Target: Tox-MPTase3 domain-containing protein, from *Thiosocius teredinicola*; the sequence shown may be one domain of it: MKLSVTDQKKYPLFTHYVKKDFPKLSRVPKIIKNISKYGNLTLTAFKAALIWGASPMIRITNLHSGQCGVPKAYGCFRHSKPHAIEIHIQVIADFEKSHSTSTDKNKKGRAVYVAGATLLHEICHWGNYNNVPKVPELKEMGAAFELSTYGKIIY
Starting design, a 70-residue minibinder: NLYEYFRKKELEFILLELKYKELRKKYPEDSEETDEAQDKMIEAAQGVGLVDFTEEEIEEMVKEAKELLQ

Computed backbone of the complex, before any changes:
């Protein structure tokens, strides 16, 4: 995954997270299993996507004024931009400010970064669309990933 | 200062990964014990970067982490 030079300067903590922390999730067995099941990604393909500088591009934008299928989307994957995933700008702004505004809790009460859960959610859509064979999503696979991984949708 | 913070968080994740591997010797993948260990790994993955370390540095960090588990 990669960020624009502008976004790296604006969001240094999130950039560090994407470069150094987020890739650790490819070492968590239930994340690996659920990314395979809901995102159509082998472990090799999942790890390849987590390499800094690799596709997809993370685009930080206002999704509340956009055409992302829901009025207050946290993340978006568009078939018209198959090499990018989008995340709502306030989610990243909160990540830069404090731990308490940037986390939700899983069903057991453990802290989960909203940005991290949203990125994995959109990677599910990206993986289903961009892998061979291309697999049509019969349901909201990002939500299915979150339910299976966290026990709830992360907000 | 920030380097030391990231190194400590890296050690925390490695310790939790080792804990998961030890639990998997006793408990099946779908057990509450191994699921909780994975949730702790996810939680720990929120606050630290993987600093590029040599294999020797990683081995030393793992050894240091095991001693802290005593």

Everything reported here, structures and outcomes alike, was computed rather than measured: binding was predicted from how favorably a model rated each interface.

## F13D + I14E

The F13D + I14E mutant (Phe13 to Asp, Ile14 to Glu) was predicted to be a far looser binder than the current lead, the starting design, which was kept. Both positions lie on helix 1. Phe13 had packed against the target's Lys24 and Arg27, while Ile14 made only slight contact with Arg27. Asp13 gained a salt bridge with target Lys24 but sat near target Asp21, and Glu14 made no lasting contact. The whole pose shifted, and binder Tyr20 moved from target Pro29 to Arg27. Repulsion between the two acids may have contributed, though the substitutions were not separated.

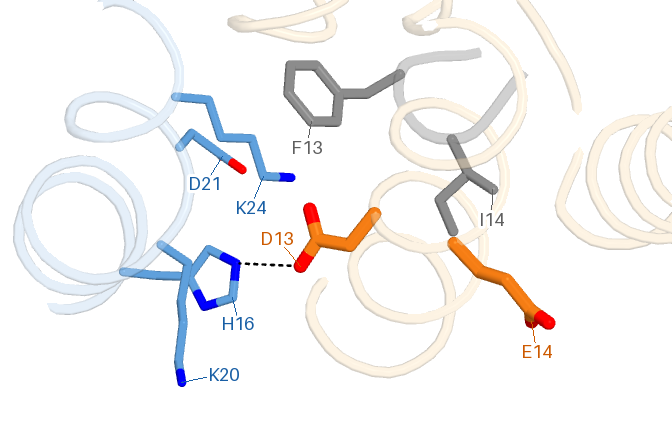
F13D + I14E, with the old binder laid onto the new pose (old side chains gray, new ones orange, target residues blue), near target His16, Lys20, Asp21 and Lys24. These views use one predicted model apiece and draw its polar contacts as dashes; the text goes by what most predictions agree on, which may be fewer bonds.

## K40I

Binding to the target was examined for the K40I mutant, and the predicted result was near parity with the current lead, so the starting design stayed in place. Lys40, on helix 2, had lain along the target's Arg110 despite their like charges. Ile40 removed that positive charge and still packed on Arg110. The retained contact may explain why so little changed; relieving the charge clash brought no clear benefit.

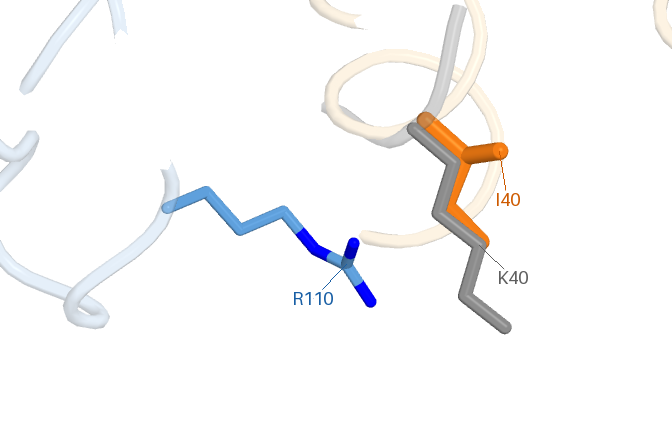
K40I beside target Arg110.

## E29F

Under E29F, predicted binding to the target was far worse, and the substitution was dropped. Glu29 sits in the loop between the two helices, where it had only grazed the target's Lys33. With Phe29 the model could not settle on a trustworthy placement of the binder, so there were no reliable contacts from which to explain the loss. What can be said is that an acid was exchanged for a bulky aromatic next to a lysine.

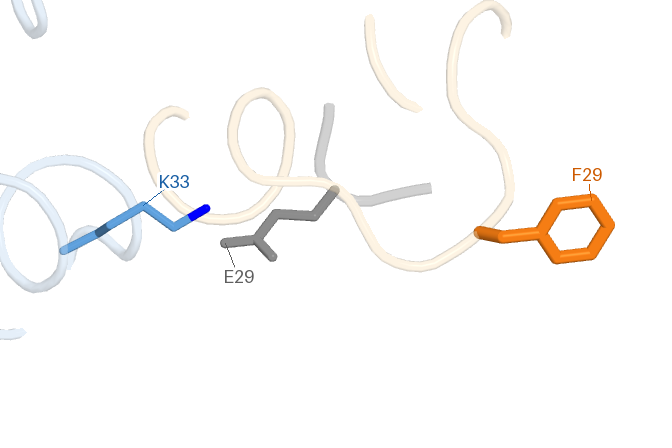
E29F, laid onto the earlier design's pose, near target Lys33.

## I42G

The I42G mutant showed much reduced predicted binding to the target, and the starting design remained the current lead. Ile42, on helix 2, had packed against a nonpolar patch of the target formed by Leu25, Val28 and Ile31. Gly42 only skimmed Leu25 and Val28, and binder Gln38 also lost its packing on Val28. A new hydrogen bond from the backbone of binder Gly49 to target His16 did not make up the difference. The likely reason is simple: glycine has no side chain with which to cover that patch.

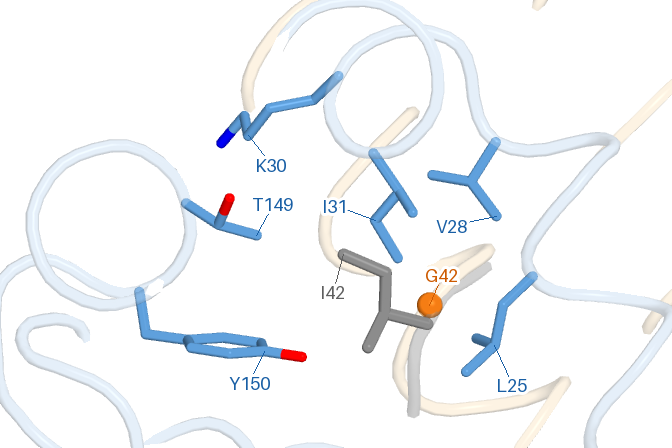
I42G near target Leu25, Val28, Lys30, Ile31, Thr149 and Tyr150.

## L50M

The L50M mutant was predicted to bind about as tightly as the current lead, and it was not carried forward. Residue 50 lies in the loop after helix 2. Neither Leu50 nor Met50 held a steady contact with the target in this comparison. Exchanging one flexible nonpolar side chain for another of similar size, away from any lasting contact, would be expected to matter little.

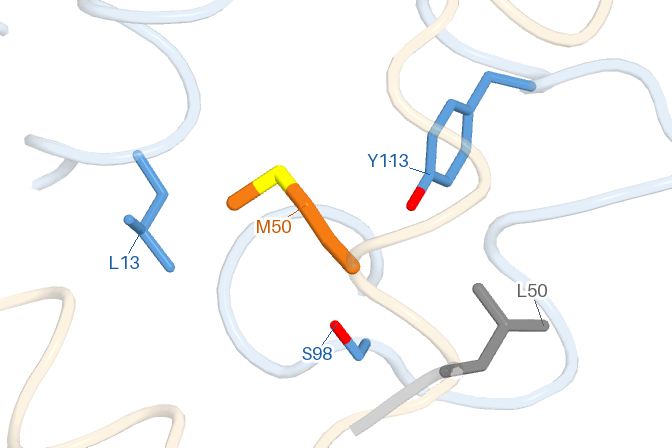
L50M, with the old binder laid onto the new pose, near target Leu13, Ser98 and Tyr113.

## A45L

Binding to the target was examined for the A45L mutant, and the predicted result was a gain over the current lead; A45L was carried forward. Ala45, on helix 2, had packed on the target's Lys24 and Leu25, and Leu45 packed on the same two residues. Nearby, binder Gln46 came to pack on target Ala111, and the backbone of binder Gly49 formed a hydrogen bond with target His16. The larger nonpolar side chain probably filled the space against Leu25 and the carbon chain of Lys24 more fully than alanine could.

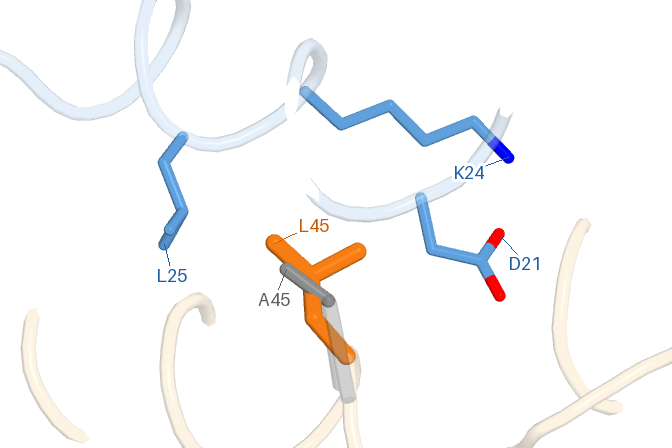
A45L near target Asp21, Lys24 and Leu25.

## Q46L

Under Q46L, added to the lead carrying A45L, predicted binding to the target was better, and this substitution was also kept. Gln46, on helix 2, had packed on the target's Ala111, Val112 and Tyr113, with a hydrogen bond between its backbone and Tyr113. Leu46 kept the packing and extended it to Thr103, although the backbone hydrogen bond was no longer present. A nonpolar side chain plausibly suited the surface around Ala111 and Val112 better than a polar amide.

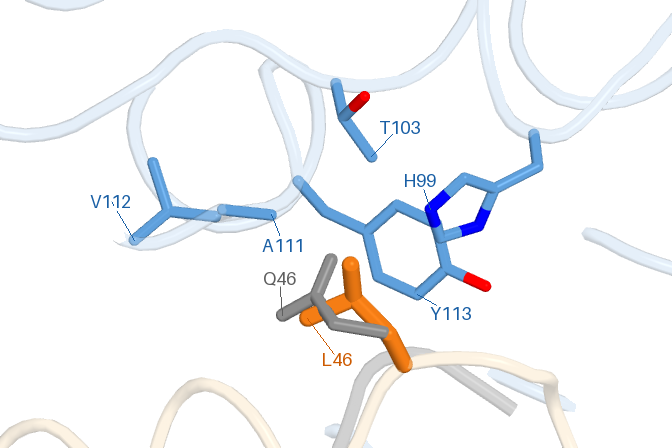
Q46L near target His99, Thr103, Ala111, Val112 and Tyr113.

## E32W

The E32W mutant showed essentially unchanged predicted binding to the target, and the lead with A45L and Q46L was retained. Glu32, at the start of helix 2, had made only marginal contact with the target's Lys108, and Trp32 did no more. The new side chain was much larger and no longer charged, but with so little contact before or after, a small effect is unsurprising.

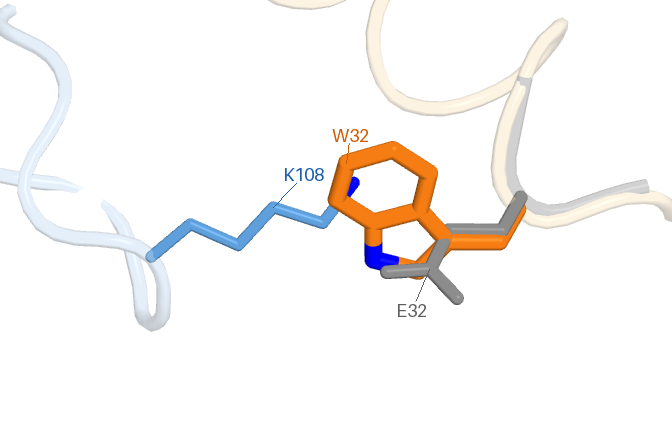
E32W near target Lys108.

## V48D

The V48D mutant was predicted to be a looser binder than the current lead, and it was set aside. Val48, in the loop after helix 2, had lightly touched the target's Asp21. Asp48 lightly touched both Asp21 and His16. Elsewhere, binder Glu29 gained a salt bridge with target Lys33, yet the overall prediction still fell. Placing a second negative charge beside Asp21 is a probable cause.

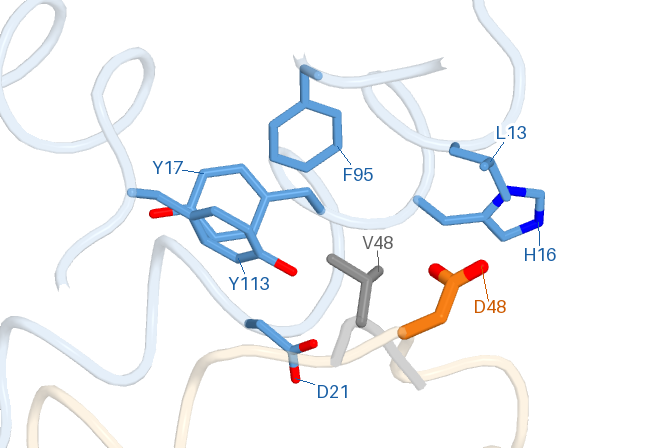
V48D near target Leu13, His16, Tyr17, Asp21, Phe95 and Tyr113.

## F13Y

Binding to the target was examined for the F13Y mutant, and the predicted result was a loss relative to the current lead, which kept Phe13. On helix 1, Phe13 had packed on the target's Arg27, and Tyr13 did the same. The contacts therefore do not explain the drop. The chemical difference is a single polar hydroxyl group, which may have been poorly accommodated there.

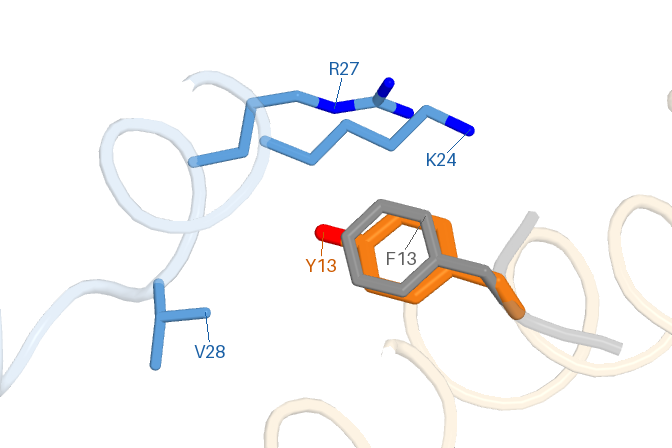
F13Y near target Lys24, Arg27 and Val28.

## E36W

Under E36W, predicted binding to the target was about the same, and Glu36 was retained. On helix 2, Glu36 had formed a salt bridge with the target's Arg110, whereas Trp36 made only passing contact with that residue. Losing an ion pair without a visible penalty suggests that this one contributed modestly, perhaps because such pairs at a surface are partly offset by the loss of water around the charges.

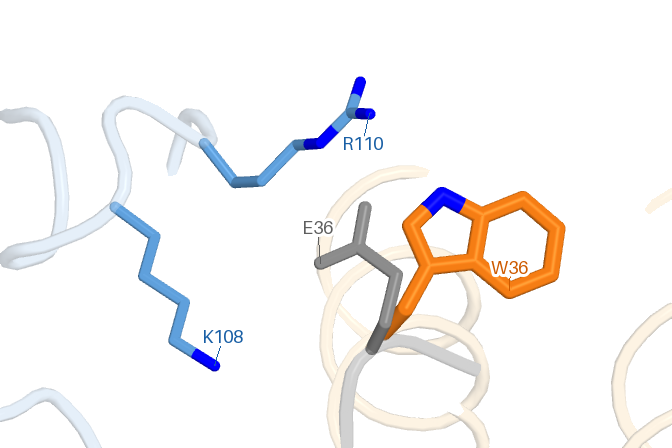
E36W near target Lys108 and Arg110.

## E17R

The E17R mutant showed much reduced predicted binding to the target and was not carried forward. Glu17, on helix 1, had formed a salt bridge with the target's Arg27. Arg17 still packed on Arg27, but now with like charges close together. Binder Gln38 lost its packing on target Val28, while binder Glu29 gained a salt bridge with target Lys33. Replacing attraction with repulsion at Arg27 is the most direct explanation for the large loss.

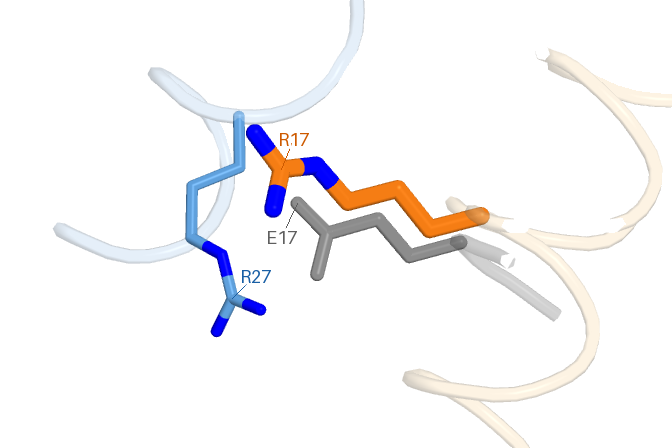
E17R near target Arg27.

## L50M in the updated lead

The L50M mutant, now built on the lead with A45L and Q46L, was predicted to bind about as tightly as that lead, and Leu50 stayed. This time the loop residue did have a partner: Leu50 packed on the target's His16, and Met50 packed on both His16 and Leu13. The extra contact brought no clear change, in keeping with the similar size and nonpolar character of the two side chains.

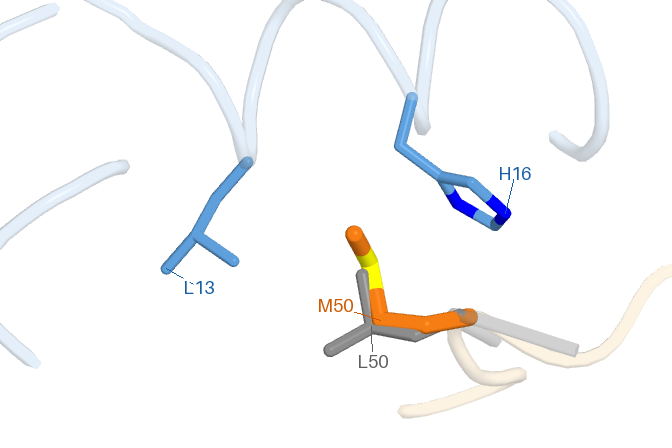
L50M in the updated lead, near target Leu13 and His16.

## E29M

Binding to the target was examined for the E29M mutant, and the predicted result was near parity with the current lead, which retained Glu29. The loop's Glu29 had only brushed the target's Lys33, while Met29 packed on Pro29, Lys30 and Lys33 of the target. Since methionine was tolerated where phenylalanine had fared far worse, loss of the acid alone does not seem to account for the earlier result. The two were tested in different leads, however, so the comparison is not exact.

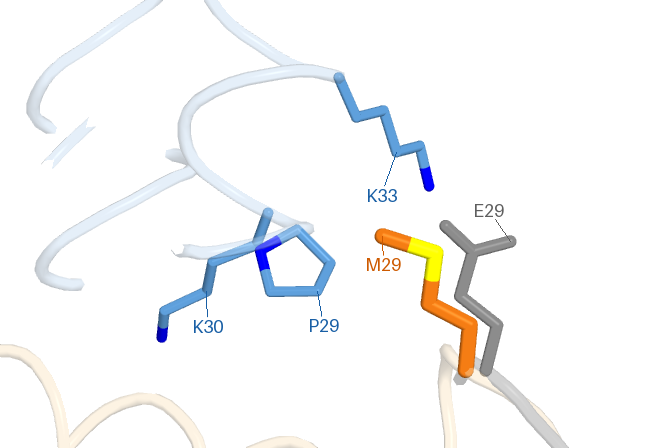
E29M near target Pro29, Lys30 and Lys33.

## Y20H

Under Y20H, predicted binding to the target was about the same, and the lead kept Tyr20. On helix 1, Tyr20 had packed on the target's Pro29, and His20 preserved that contact. Binder Val48 also came to pack on target Leu13. Both side chains offer a flat aromatic ring, which may be why the smaller one served about equally well against proline.

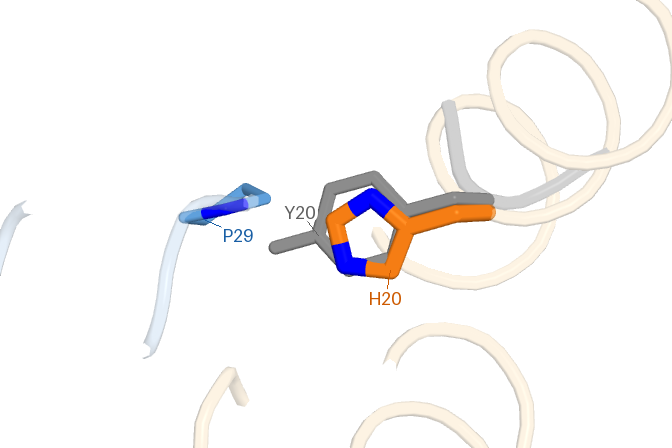
Y20H near target Pro29.

## F6Y + L16F

The F6Y + L16F mutant showed improved predicted binding to the target, and both substitutions were carried forward. Both positions are on helix 1, and neither had a steady target contact before or after. Binder Glu29 gained a salt bridge with target Lys33, but binder Glu43 lost its packing on Arg110 and a hydrogen bond to the backbone of Ala111, and binder Leu46 lost its contact with Thr103. These mixed changes do not explain the gain, and neither substitution can be credited separately.

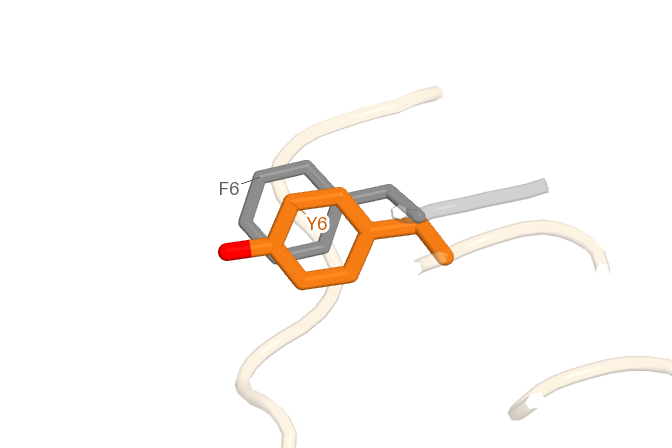
F6Y, with no target residue close enough to be drawn.

## Y3E + F13W

The Y3E + F13W mutant was predicted to be a looser binder than the current lead, and neither substitution was kept. Both lie on helix 1. Residue 3 had no steady target contact as Tyr or as Glu. Phe13 had packed on the target's Lys24 and Arg27, and Trp13 reached Val28 as well. Elsewhere, binder Tyr6 packed on His16, Lys9 formed a salt bridge with Asp21, and Glu43 regained its hydrogen bond to the backbone of Ala111. Against that, binder Glu29 lost its salt bridge with Lys33, and the backbone of binder Gly49 lost hydrogen bonds to His16 and Asp21. Those losses may have outweighed the gains, but the two substitutions were not separated.

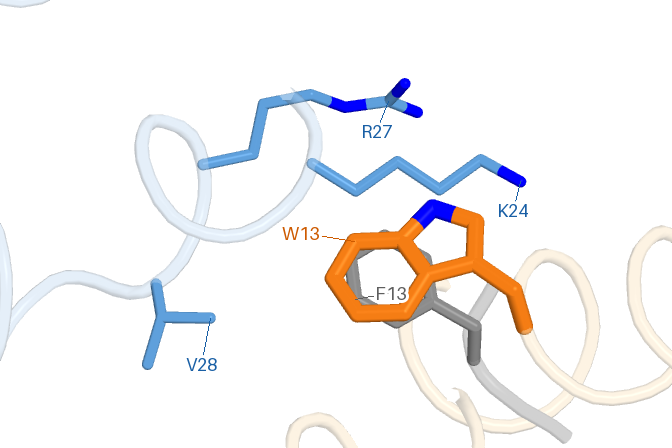
F13W near target Lys24, Arg27 and Val28.

## Final design

The overall best was the lead carrying A45L, Q46L, F6Y and L16F, predicted to bind far better than the starting design.

Final design: NLYEYYRKKELEFILFELKYKELRKKYPEDSEETDEAQDKMIEALLGVGLVDFTEEEIEEMVKEAKELLQ

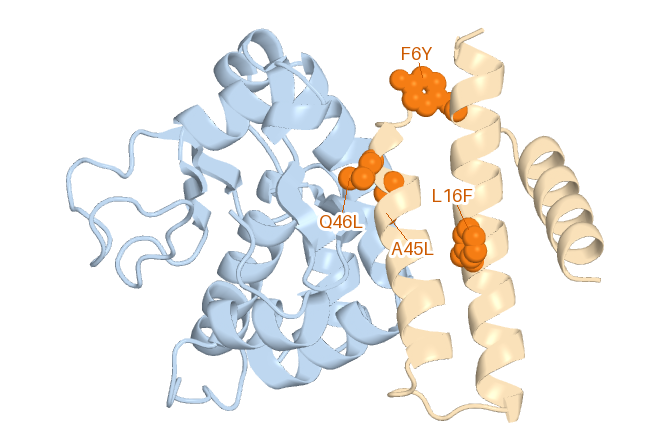
The whole final complex, with the target in pale blue, the binder in pale orange and the side chains that differ from the start as orange spheres.

## What this target wants from a binder

The predictions favor a helix 2 that presents nonpolar side chains to the target. Position 42 needs real bulk against Leu25, Val28 and Ile31, since glycine there was costly. Leucine is favored at 45, over Lys24 and Leu25, and at 46, over Ala111, Val112 and Tyr113.

The target's site is rich in lysine and arginine, and acids on the binder meet many of them. Glu17 opposite Arg27 is the best supported, because arginine there was strongly disfavored. Glu10, Asp35 and Asp39 also form salt bridges with target lysines, but they were never varied. Not every such pair appears essential: tryptophan replaced Glu36 at no clear cost.

On helix 1, phenylalanine is the preferred choice at 13. Tyrosine was worse, and the mutants containing aspartate or tryptophan also fell, though each carried a second substitution. Aromatic residues at 6 and 16 are worth keeping as a pair, for reasons the contacts do not show.

Positions 20, 32, 40 and 50 tolerated the substitutions tried. At 29, glutamate or methionine looks safer than phenylalanine. The main things to avoid are positive charge facing Arg27, an added acid near Asp21, and the loss of nonpolar bulk at 42.